Engineer: Our antibody Fv covers a patch of strands, loops and a short helical stretch on a Clostridium DUF1540 domain-containing protein.

The target is: MTKLKCDACSCAYNNDYYCCIDSIQVGGREATHKSSTCCDSFAEKSGAMSNSNQRSNPEMVVGCEATNCVYNANHKCDASEICISGDHACKPRETECATFHCK

The starting binder is: VH: EVQLVESGGGVVQPGRSLRLSCAASEFTSGNYAMHWVRQAPGKGLEWVALIPPGVGVKYYADSVKGRFTISRDNSKNTLYLQMNSLRAEDTAVYYCARKRNEYYISYRAMDVWGQGTTVTVSS VL: EIVMTQSPAFMSATPGDKVNISCKASQDIFRSVNWYQQKPGEAAIFIIQEADLLRPGISPRFSGSGYGTDFTLTINNIESEDAAYYFCLQTDDNAFTFGGGTKVEIK

A model of the two together, with the target as the first chain:
């Protein structure tokens, strides 16, 4: 299980810097820099509403296609904590795993 | 076994409306991004619309913006496409689709497709 | 919207040939291209994910390549069962766009 912080406040699943879904997928096959990674689970928020009624889940399963990351263990993240960043993101590619560290 | 079954197609006159349905079985469709794709007779595929899981923004092809609305009813596990102001160029087979991997939420794949429902717009 | 220009629109091949289908994007889409095969009267089949990932259950005769704006689907040792329409799909933008398609016939 990995603790997830997320600053992509434009994401429909973001509630006060935590994610409201039980798992995410980090993209970035062959990434060598964090800017080549993304949260593939990102969905742009509809209108001005945030889903404040959804349960925040600070610990979750993080799938990861970025096999060059030191924390990638068989397509899963084994870091104790990660951060997804993407201030003002409108689509997944405008997000990134800020914790990515190339082997 | 995951299945998607489209329905609601038919023959209609230009300017009229139709609502297509896509019944999902053996998965919770509200947990997935769902798509509509169409194909006019003898033509290529055209992506039509996307509804993400939850409260995310819906997206439409430019050819249908303002006329078509994608929606879902999670209590019925059913996806809808409301098609207003239909035109002859909307004549097509309409497919609903999603990705197969149920473990993660992603909008980037369409690998489970229904059989399609046919819409014919003619006078 | 992102335009995907696919070529050729039509080709005829002999069993055993190597066939290449090109797809060019109007802007940099990194590797965000999926490839689909569609036989007449059937729904499309997802064959290549993200430019070069072969989908489970798809013959290894299929491969994909490309990054940025130029993408290629390759069919090695083509067989009669490969006669179909082939489509690229960009998934980089929020609204997706298919290429115009390539009809492949086998003689």
């Amino acid at each position: 299980m990995t603790k997830l912080k997320c600053d992509a406040c434009s994401c429909a699943y973001n509630n006060d810097y935590y994610c409201c879904i039980d798992s995410i997928q980090v993209g970035g096959r062959e990434a060598t820099h964090k800017s080549s990674t993304c949260c593939d689970s990102f969905a742009e928020k509809s209108g001005a509403m945030s889903n404040s009624n959804q349960r925040s889940n600070p610990e979750m399963v993080v799938g990861c296609e970025a096999t060059n990351c030191v924390y990638n263990a068989n397509h899963k993240c084994d870091a104790s904590e990660i951060c997804i960043s993407g201030d003002h993101a409108c689509k997944p590619r405008e997000t990134e795993c800020a914790t990515f560290h190339c082997k | 076994e995951v299945q998607l079954v489209e329905s609601g197609g038919g023959v209609v006159q230009p300017g009229r409306s139709l609502r297509l349905s896509c019944a999902a079985s053996e998965f919770t469709s509200g947990n997935y991004a769902m798509h509509w794709v169409r194909q006019a007779p003898g033509k290529g595929l055209e992506w039509v619309a996307l509804i993400p899981p939850g409260v995310g923004v819906k997206y439409y092809a430019d050819s249908v913006k303002g006329r078509f609305t994608i929606s879902r009813d999670n209590s019925k596990n059913t996806l809808y496409l409301q098609m207003n102001s239909l035109r002859a160029e909307d004549t097509a087979v309409y497919y609903c689709a999603r990705k197969r991997n149920e473990y993660y939420i992603s909008y980037r794949a369409m690998d489970v497709w229904g059989q399609g429902t046919t819409v014919t717009v003619s006078s | 919207e992102i335009v995907m220009t696919q070529s050729p629109a039509f080709m005829s091949a002999t069993p055993g040939d190597k066939v290449n289908i090109s797809c060019k994007a109007s802007q940099d889409i990194f590797r965000s291209v999926n490839w689909y095969q569609q036989k007449p009267g059937e729904a499309a089949i997802f064959i290549i994910q993200e430019a070069d990932l072969l989908r489970p259950g798809i013959s290894p005769r299929f491969s994909g390549s490309g990054y940025g704006t130029d993408f290629t689907l390759t069919i090695n040792n083509i067989e009669s069962e490969d006669a179909a329409y082939y489509f690229c799909l960009q998934t980089d933008d929020n609204a997706f766009t298919f290429g115009g398609g390539t009809k492949v016939e086998i003689k």

Analyst: That patch mixes hydrophobic side chains with charges of both signs. Every structure and binding outcome here comes from computation, not experiment. Binder residues carry VH or VL, unprefixed residues are the target's, and numbering is sequential along each chain.

Engineer: VH P52 grazes A43, while VL R31 forms a salt bridge with E30 near the like-charged R29. Predict the consequence of VH P52W + VL R31K for target engagement.

Analyst: Probably weaker engagement than the starting baseline. No reliable pose emerges. Tryptophan may crowd CDR-H2, but either substitution could be responsible.

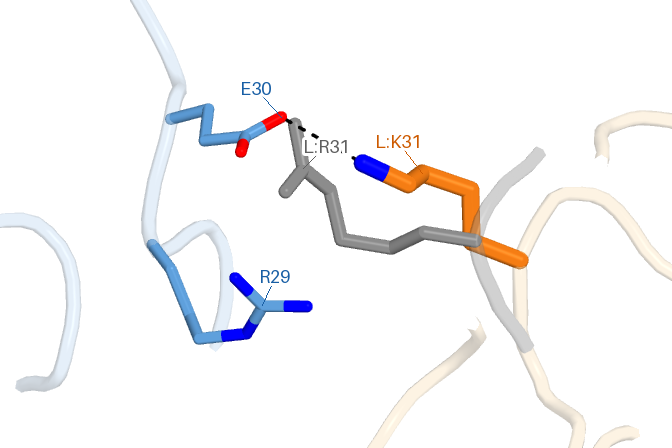
VL R31K is shown with the old side chain gray, the new one orange, and target R29 and E30 blue. These views use one predicted model apiece and draw its polar contacts as dashes; the discussion ignores those that don't recur across predictions.

Engineer: VH Y104 rests against Q25 and G63, VH S106 brushes D40, and VL F30 lies against R93. Determine whether VH Y104Q + VH S106R + VL F30Y retains, exceeds or falls short of baseline binding.

Analyst: It is predicted to fall far short. Without a dependable pose, the cause stays unclear, though two substitutions in CDR-H3 could disturb its fit.

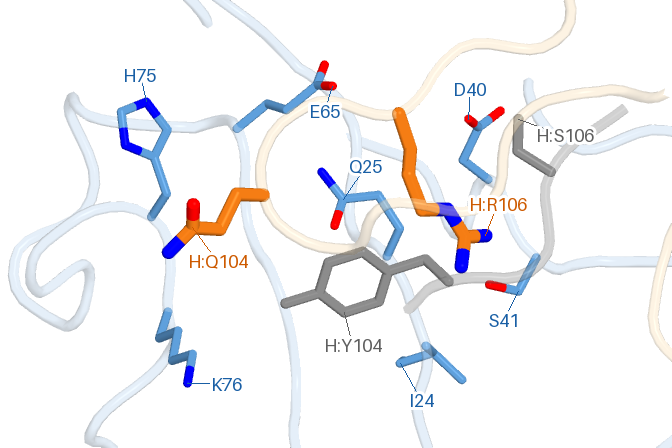
VH Y104Q + VH S106R are overlaid on the earlier pose, with target Q25, D40 and S41.

Engineer: VH G54, VL I29 and VL S32 make no steady target contact. Does VH G54F + VL I29V + VL S32Y improve affinity?

Analyst: Yes, predicted affinity improves, and this becomes the baseline. VH F54 meets Y13 and I21, VL Y32 lies against R93, and VL V29 stays uninvolved. VH R108 trades its P92 contact for a salt bridge with D40. The two new rings plausibly cover unused surface, though neither is tested alone.

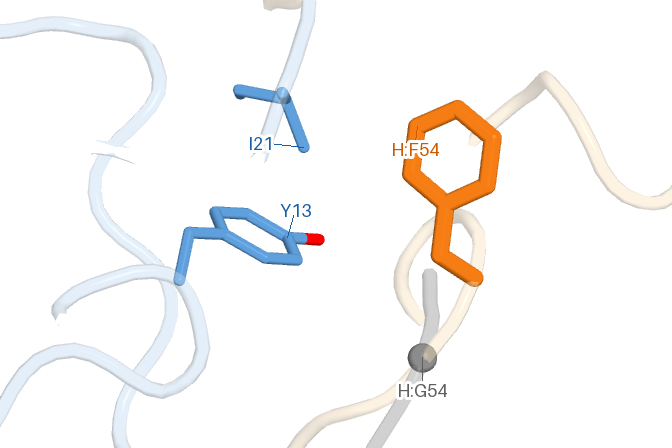
VH G54F is shown with target Y13 and I21.

Engineer: VH Y104 now covers I24, Q25 and V61 through G63. VL R31 pairs with E30, and both it and VL L53 contact R29. What does VH Y104E + VL R31D + VL L53W do to binding?

Analyst: It greatly weakens predicted binding, leaving no trustworthy pose. Aspartate may repel E30, and glutamate may be costly to bury against the strands, but the three effects cannot be separated.

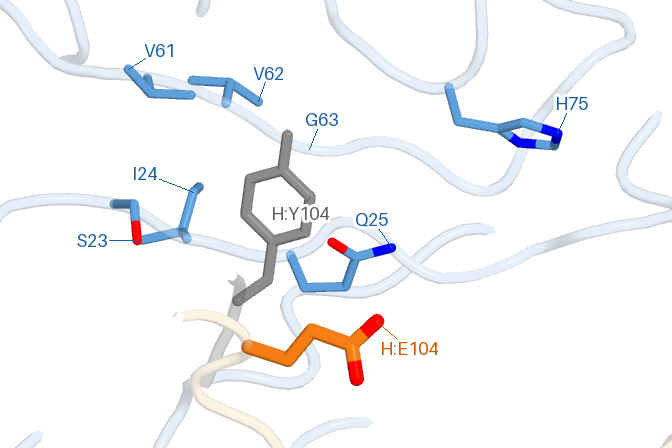
VH Y104E is shown with target I24, Q25 and V61 through G63.

Engineer: VH N31 has no steady contact, and VH Y104 lies across those strands. Predict the consequence of VH N31R + VH Y104F for engagement.

Analyst: Probably stronger engagement, and both join the baseline. VH R31 forms a salt bridge with D22, while VH F104 keeps the strand contacts and adds S23 and K76. The new charge pair, a snugger ring without its hydroxyl, or both could explain it.

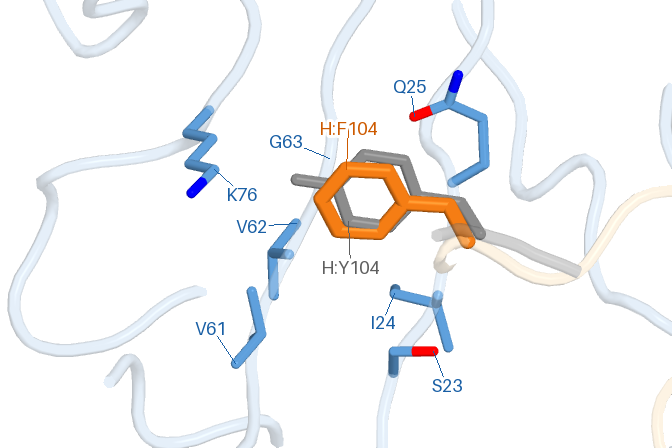
VH Y104F is shown with target S23 through Q25, V61 through G63, and K76.

Engineer: VH S106 only skims D40. Does VH S106Y retain, exceed or fall short of baseline binding?

Analyst: It falls short in the prediction. The tyrosine presses against Q25 and D40, but VH Y103 loses packing with S23 and V61, and VH V55 with Y13. The added bulk seems to displace other contacts.

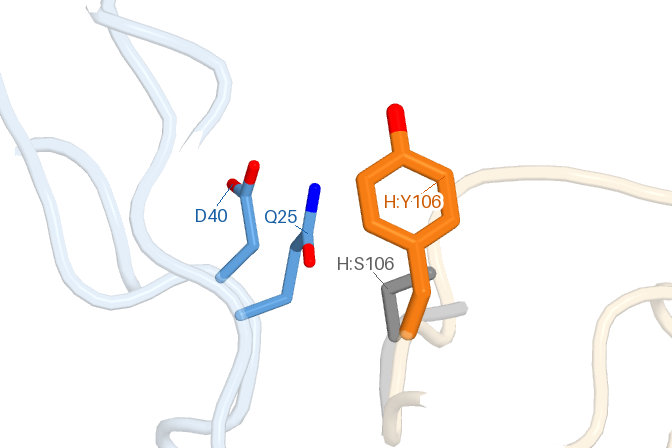
VH S106Y is shown with target Q25 and D40.

Engineer: VH G56 lightly touches A12 and E44. Tell me whether VH G56N improves affinity.

Analyst: Yes, modelled affinity improves, so it enters the baseline. The asparagine merely brushes S46. Elsewhere, VH V55 gains A12, and VH Y59 and VH Y107 gain hydrogen bonds to the backbones of E44 and S41, while some CDR-H2 contacts with Y13 and E44 disappear. Replacing flexible glycine may resettle the loop, since direct contact explains little.

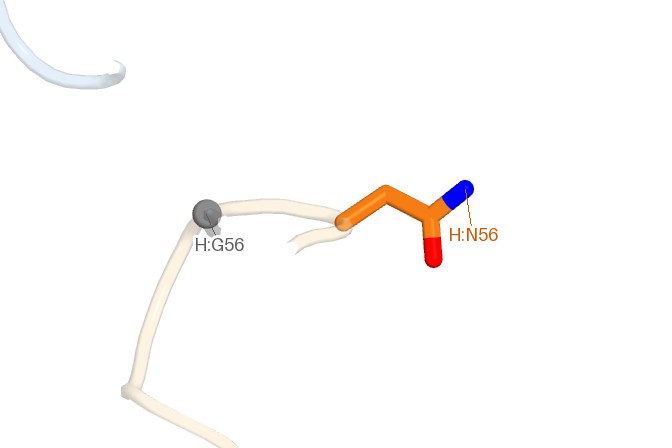
VH G56N is shown with the old binder overlaid on the new pose and no target residue close enough to draw.

Engineer: VH Y107 makes that hydrogen bond and nestles against S41 and F42. What does VH Y107F do to binding?

Analyst: Nothing notable; computed binding holds steady, and the baseline keeps tyrosine. Phenylalanine sits against S41 and A43, suggesting the hydroxyl is dispensable.

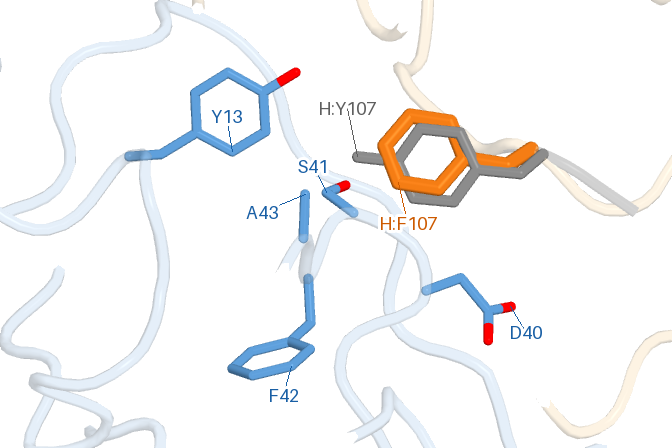
VH Y107F is shown with target S41, F42 and A43.

Engineer: VH S106 now rests against D40, and VL F96 has no steady target contact. Predict the consequence of VH S106T + VL F96W.

Analyst: Probably much weaker engagement. VH T106 only grazes Q25 and D40, and VL W96 gains no contact. VH Y103 loses S23 and V61, and VH F104 loses I24. Threonine's branching or tryptophan's bulk may shift CDR-H3.

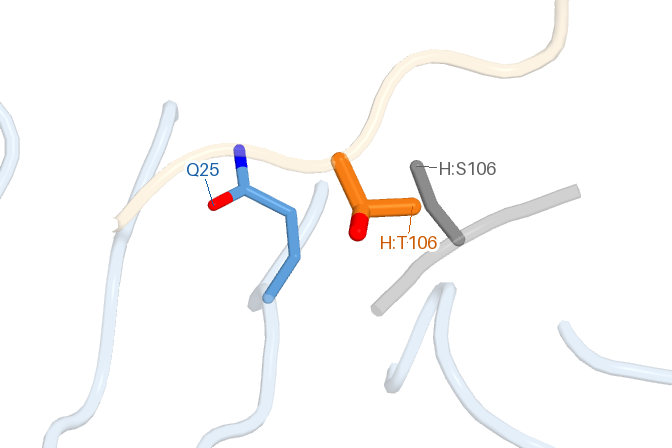
VH S106T is shown with target Q25, the old binder overlaid on the new pose.

Engineer: VH Y59 hydrogen-bonds to the E44 backbone. VH Y103 touches V61 and hydrogen-bonds through its backbone to S23. Determine how VH Y59L + VH Y103R compares with the baseline.

Analyst: Its expected binding falls far short. Both hydrogen bonds vanish, VH L59 makes only glancing contacts, and VH R103 sits near K76. Lost bonds and repulsion between positive charges may both contribute.

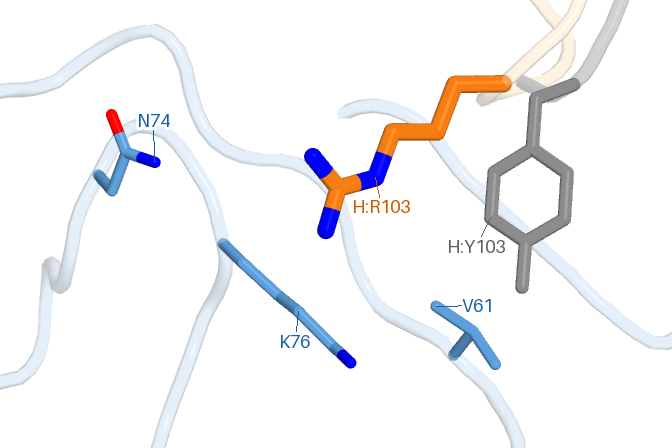
VH Y103R is shown with target V61, N74 and K76.

Engineer: VH R100 has no steady contact, while VH Y103 engages S23 and V61. Does VH R100N + VH Y103E improve affinity?

Analyst: No, predicted affinity is steady, and the baseline stands. VH N100 remains uninvolved. VH E103 keeps the backbone bond to S23 and forms a salt bridge with K76, which may offset the lost V61 packing.

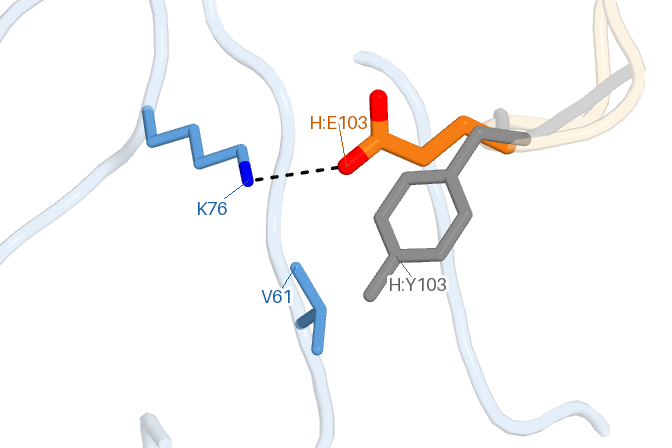
VH Y103E is shown with target V61 and K76.

Engineer: VH P53 hydrogen-bonds through its backbone to Y13. What does VH P53L do to binding?

Analyst: It sharply weakens modelled binding. That bond survives, and VH Y107 swaps F42 packing for a hydrogen bond to Y13, so contacts hardly explain the drop. Proline's rigidity may hold CDR-H2 in shape.

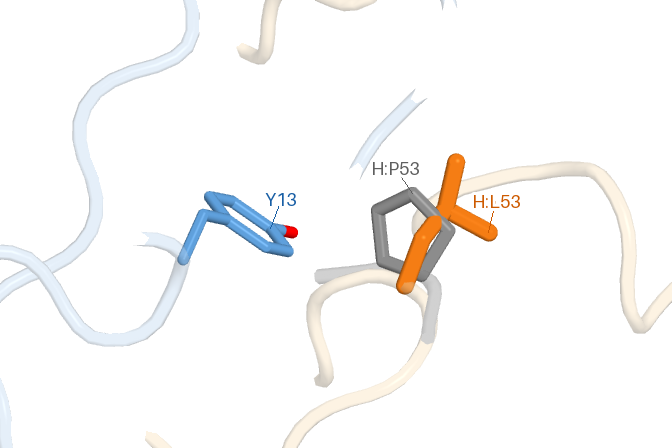
VH P53L is shown with target Y13.

Engineer: VH F104 spans S23 through Q25, V61 through G63, and K76. Predict the consequence of VH F104G.

Analyst: Probably no change in engagement, and the baseline keeps phenylalanine. The glycine backbone hydrogen-bonds to Q25, while VH Y103 picks up G63, H75 and K76. The neighboring ring apparently compensates.

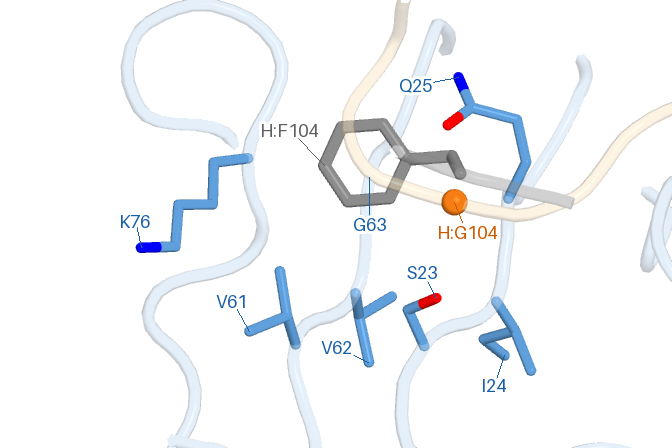
VH F104G is shown with target S23 through Q25, V61 through G63, and K76.

Engineer: VH Y103 engages S23 and V61, VL F30 leans on R93, and VL F96 lacks steady contact. Does VH Y103E + VL F30G + VL F96W retain, exceed or fall short of baseline binding?

Analyst: It is predicted to fall far short. VH E103 and VL W96 make no steady contact, VL G30 scarcely reaches R93, and VH F104 loses S23 through Q25. Since VH Y103E is tolerated alongside VH R100N, suspicion falls on the VL substitutions. VL F96W appears in two poor mutants, but never alone.

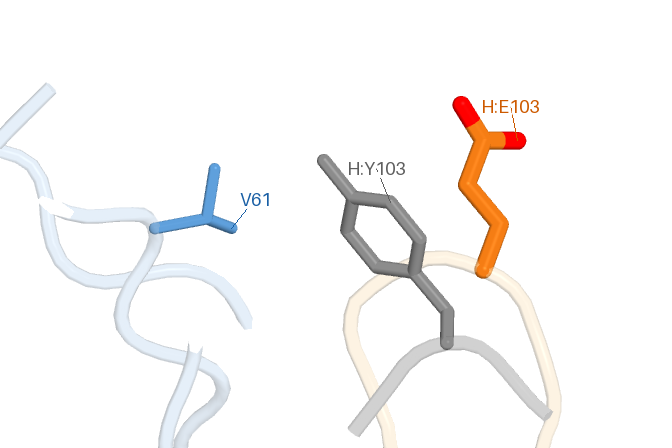
VH Y103E is shown with target V61.

Engineer: VH Y107 engages S41 and F42, while VL N94 hydrogen-bonds to the F42 backbone and touches P92. Tell me whether VH Y107G + VL N94G improves affinity.

Analyst: No, computed affinity drops steeply. Neither glycine holds a steady contact, and VL R31 loses its salt bridge with E30. Removing both side chains probably loosens the grip around F42, though their shares are unknown.

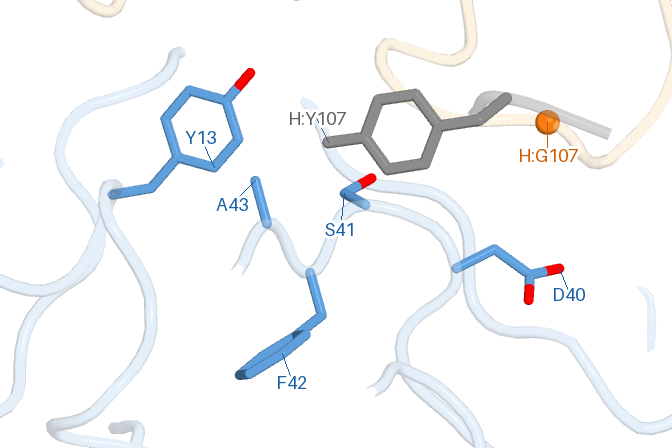
VH Y107G is shown with target Y13 and D40 through A43.

Engineer: Which design comes out best?

Analyst: The one carrying VH N31R + VH G54F + VH G56N + VH Y104F + VL I29V + VL S32Y. It is predicted to bind far better than the start, with a confidently modelled interface.

Its sequence is: VH: EVQLVESGGGVVQPGRSLRLSCAASEFTSGRYAMHWVRQAPGKGLEWVALIPPFVNVKYYADSVKGRFTISRDNSKNTLYLQMNSLRAEDTAVYYCARKRNEYFISYRAMDVWGQGTTVTVSS VL: EIVMTQSPAFMSATPGDKVNISCKASQDVFRYVNWYQQKPGEAAIFIIQEADLLRPGISPRFSGSGYGTDFTLTINNIESEDAAYYFCLQTDDNAFTFGGGTKVEIK

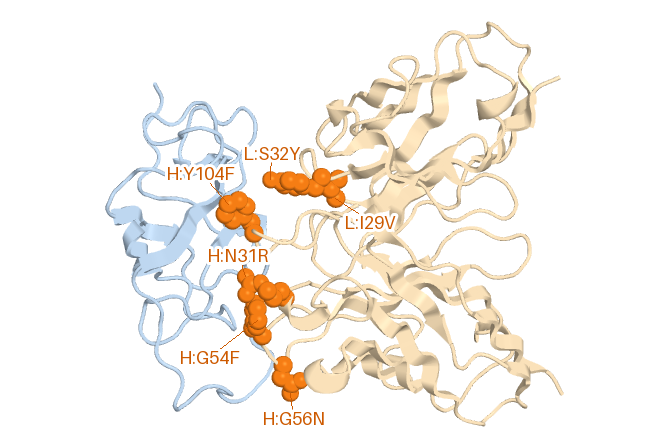
The final complex shows the target pale blue, the binder pale orange, and side chains differing from the start as orange spheres.

Engineer: What does this target want from a binder?

Analyst: The predictions favor aromatic rings at VH 54 against I21 and VL 32 beside R93, and arginine at VH 31 facing D22, although each arrives with other substitutions. They also favor proline at VH 53, asparagine at VH 56 and a small serine at VH 106. Either tyrosine or phenylalanine suits VH 107. Along the strands, VH 103 or VH 104 can apparently give up its ring while the other keeps one.

The modelled interface also rests on backbone-directed hydrogen bonds from VH Y59 and VL N94, and on complementary charges: VH R108 with D40, VL R31 with E30, VL E50 and VL D52 with R29, and VL D92 with K91 and R93.

The clearest things to avoid are leucine at VH 53 and bulk at VH 106. Combined mutants argue more tentatively against positive charge near K76, negative charge near E30, tryptophan at VL 96, and stripping VH 107 and VL 94 together.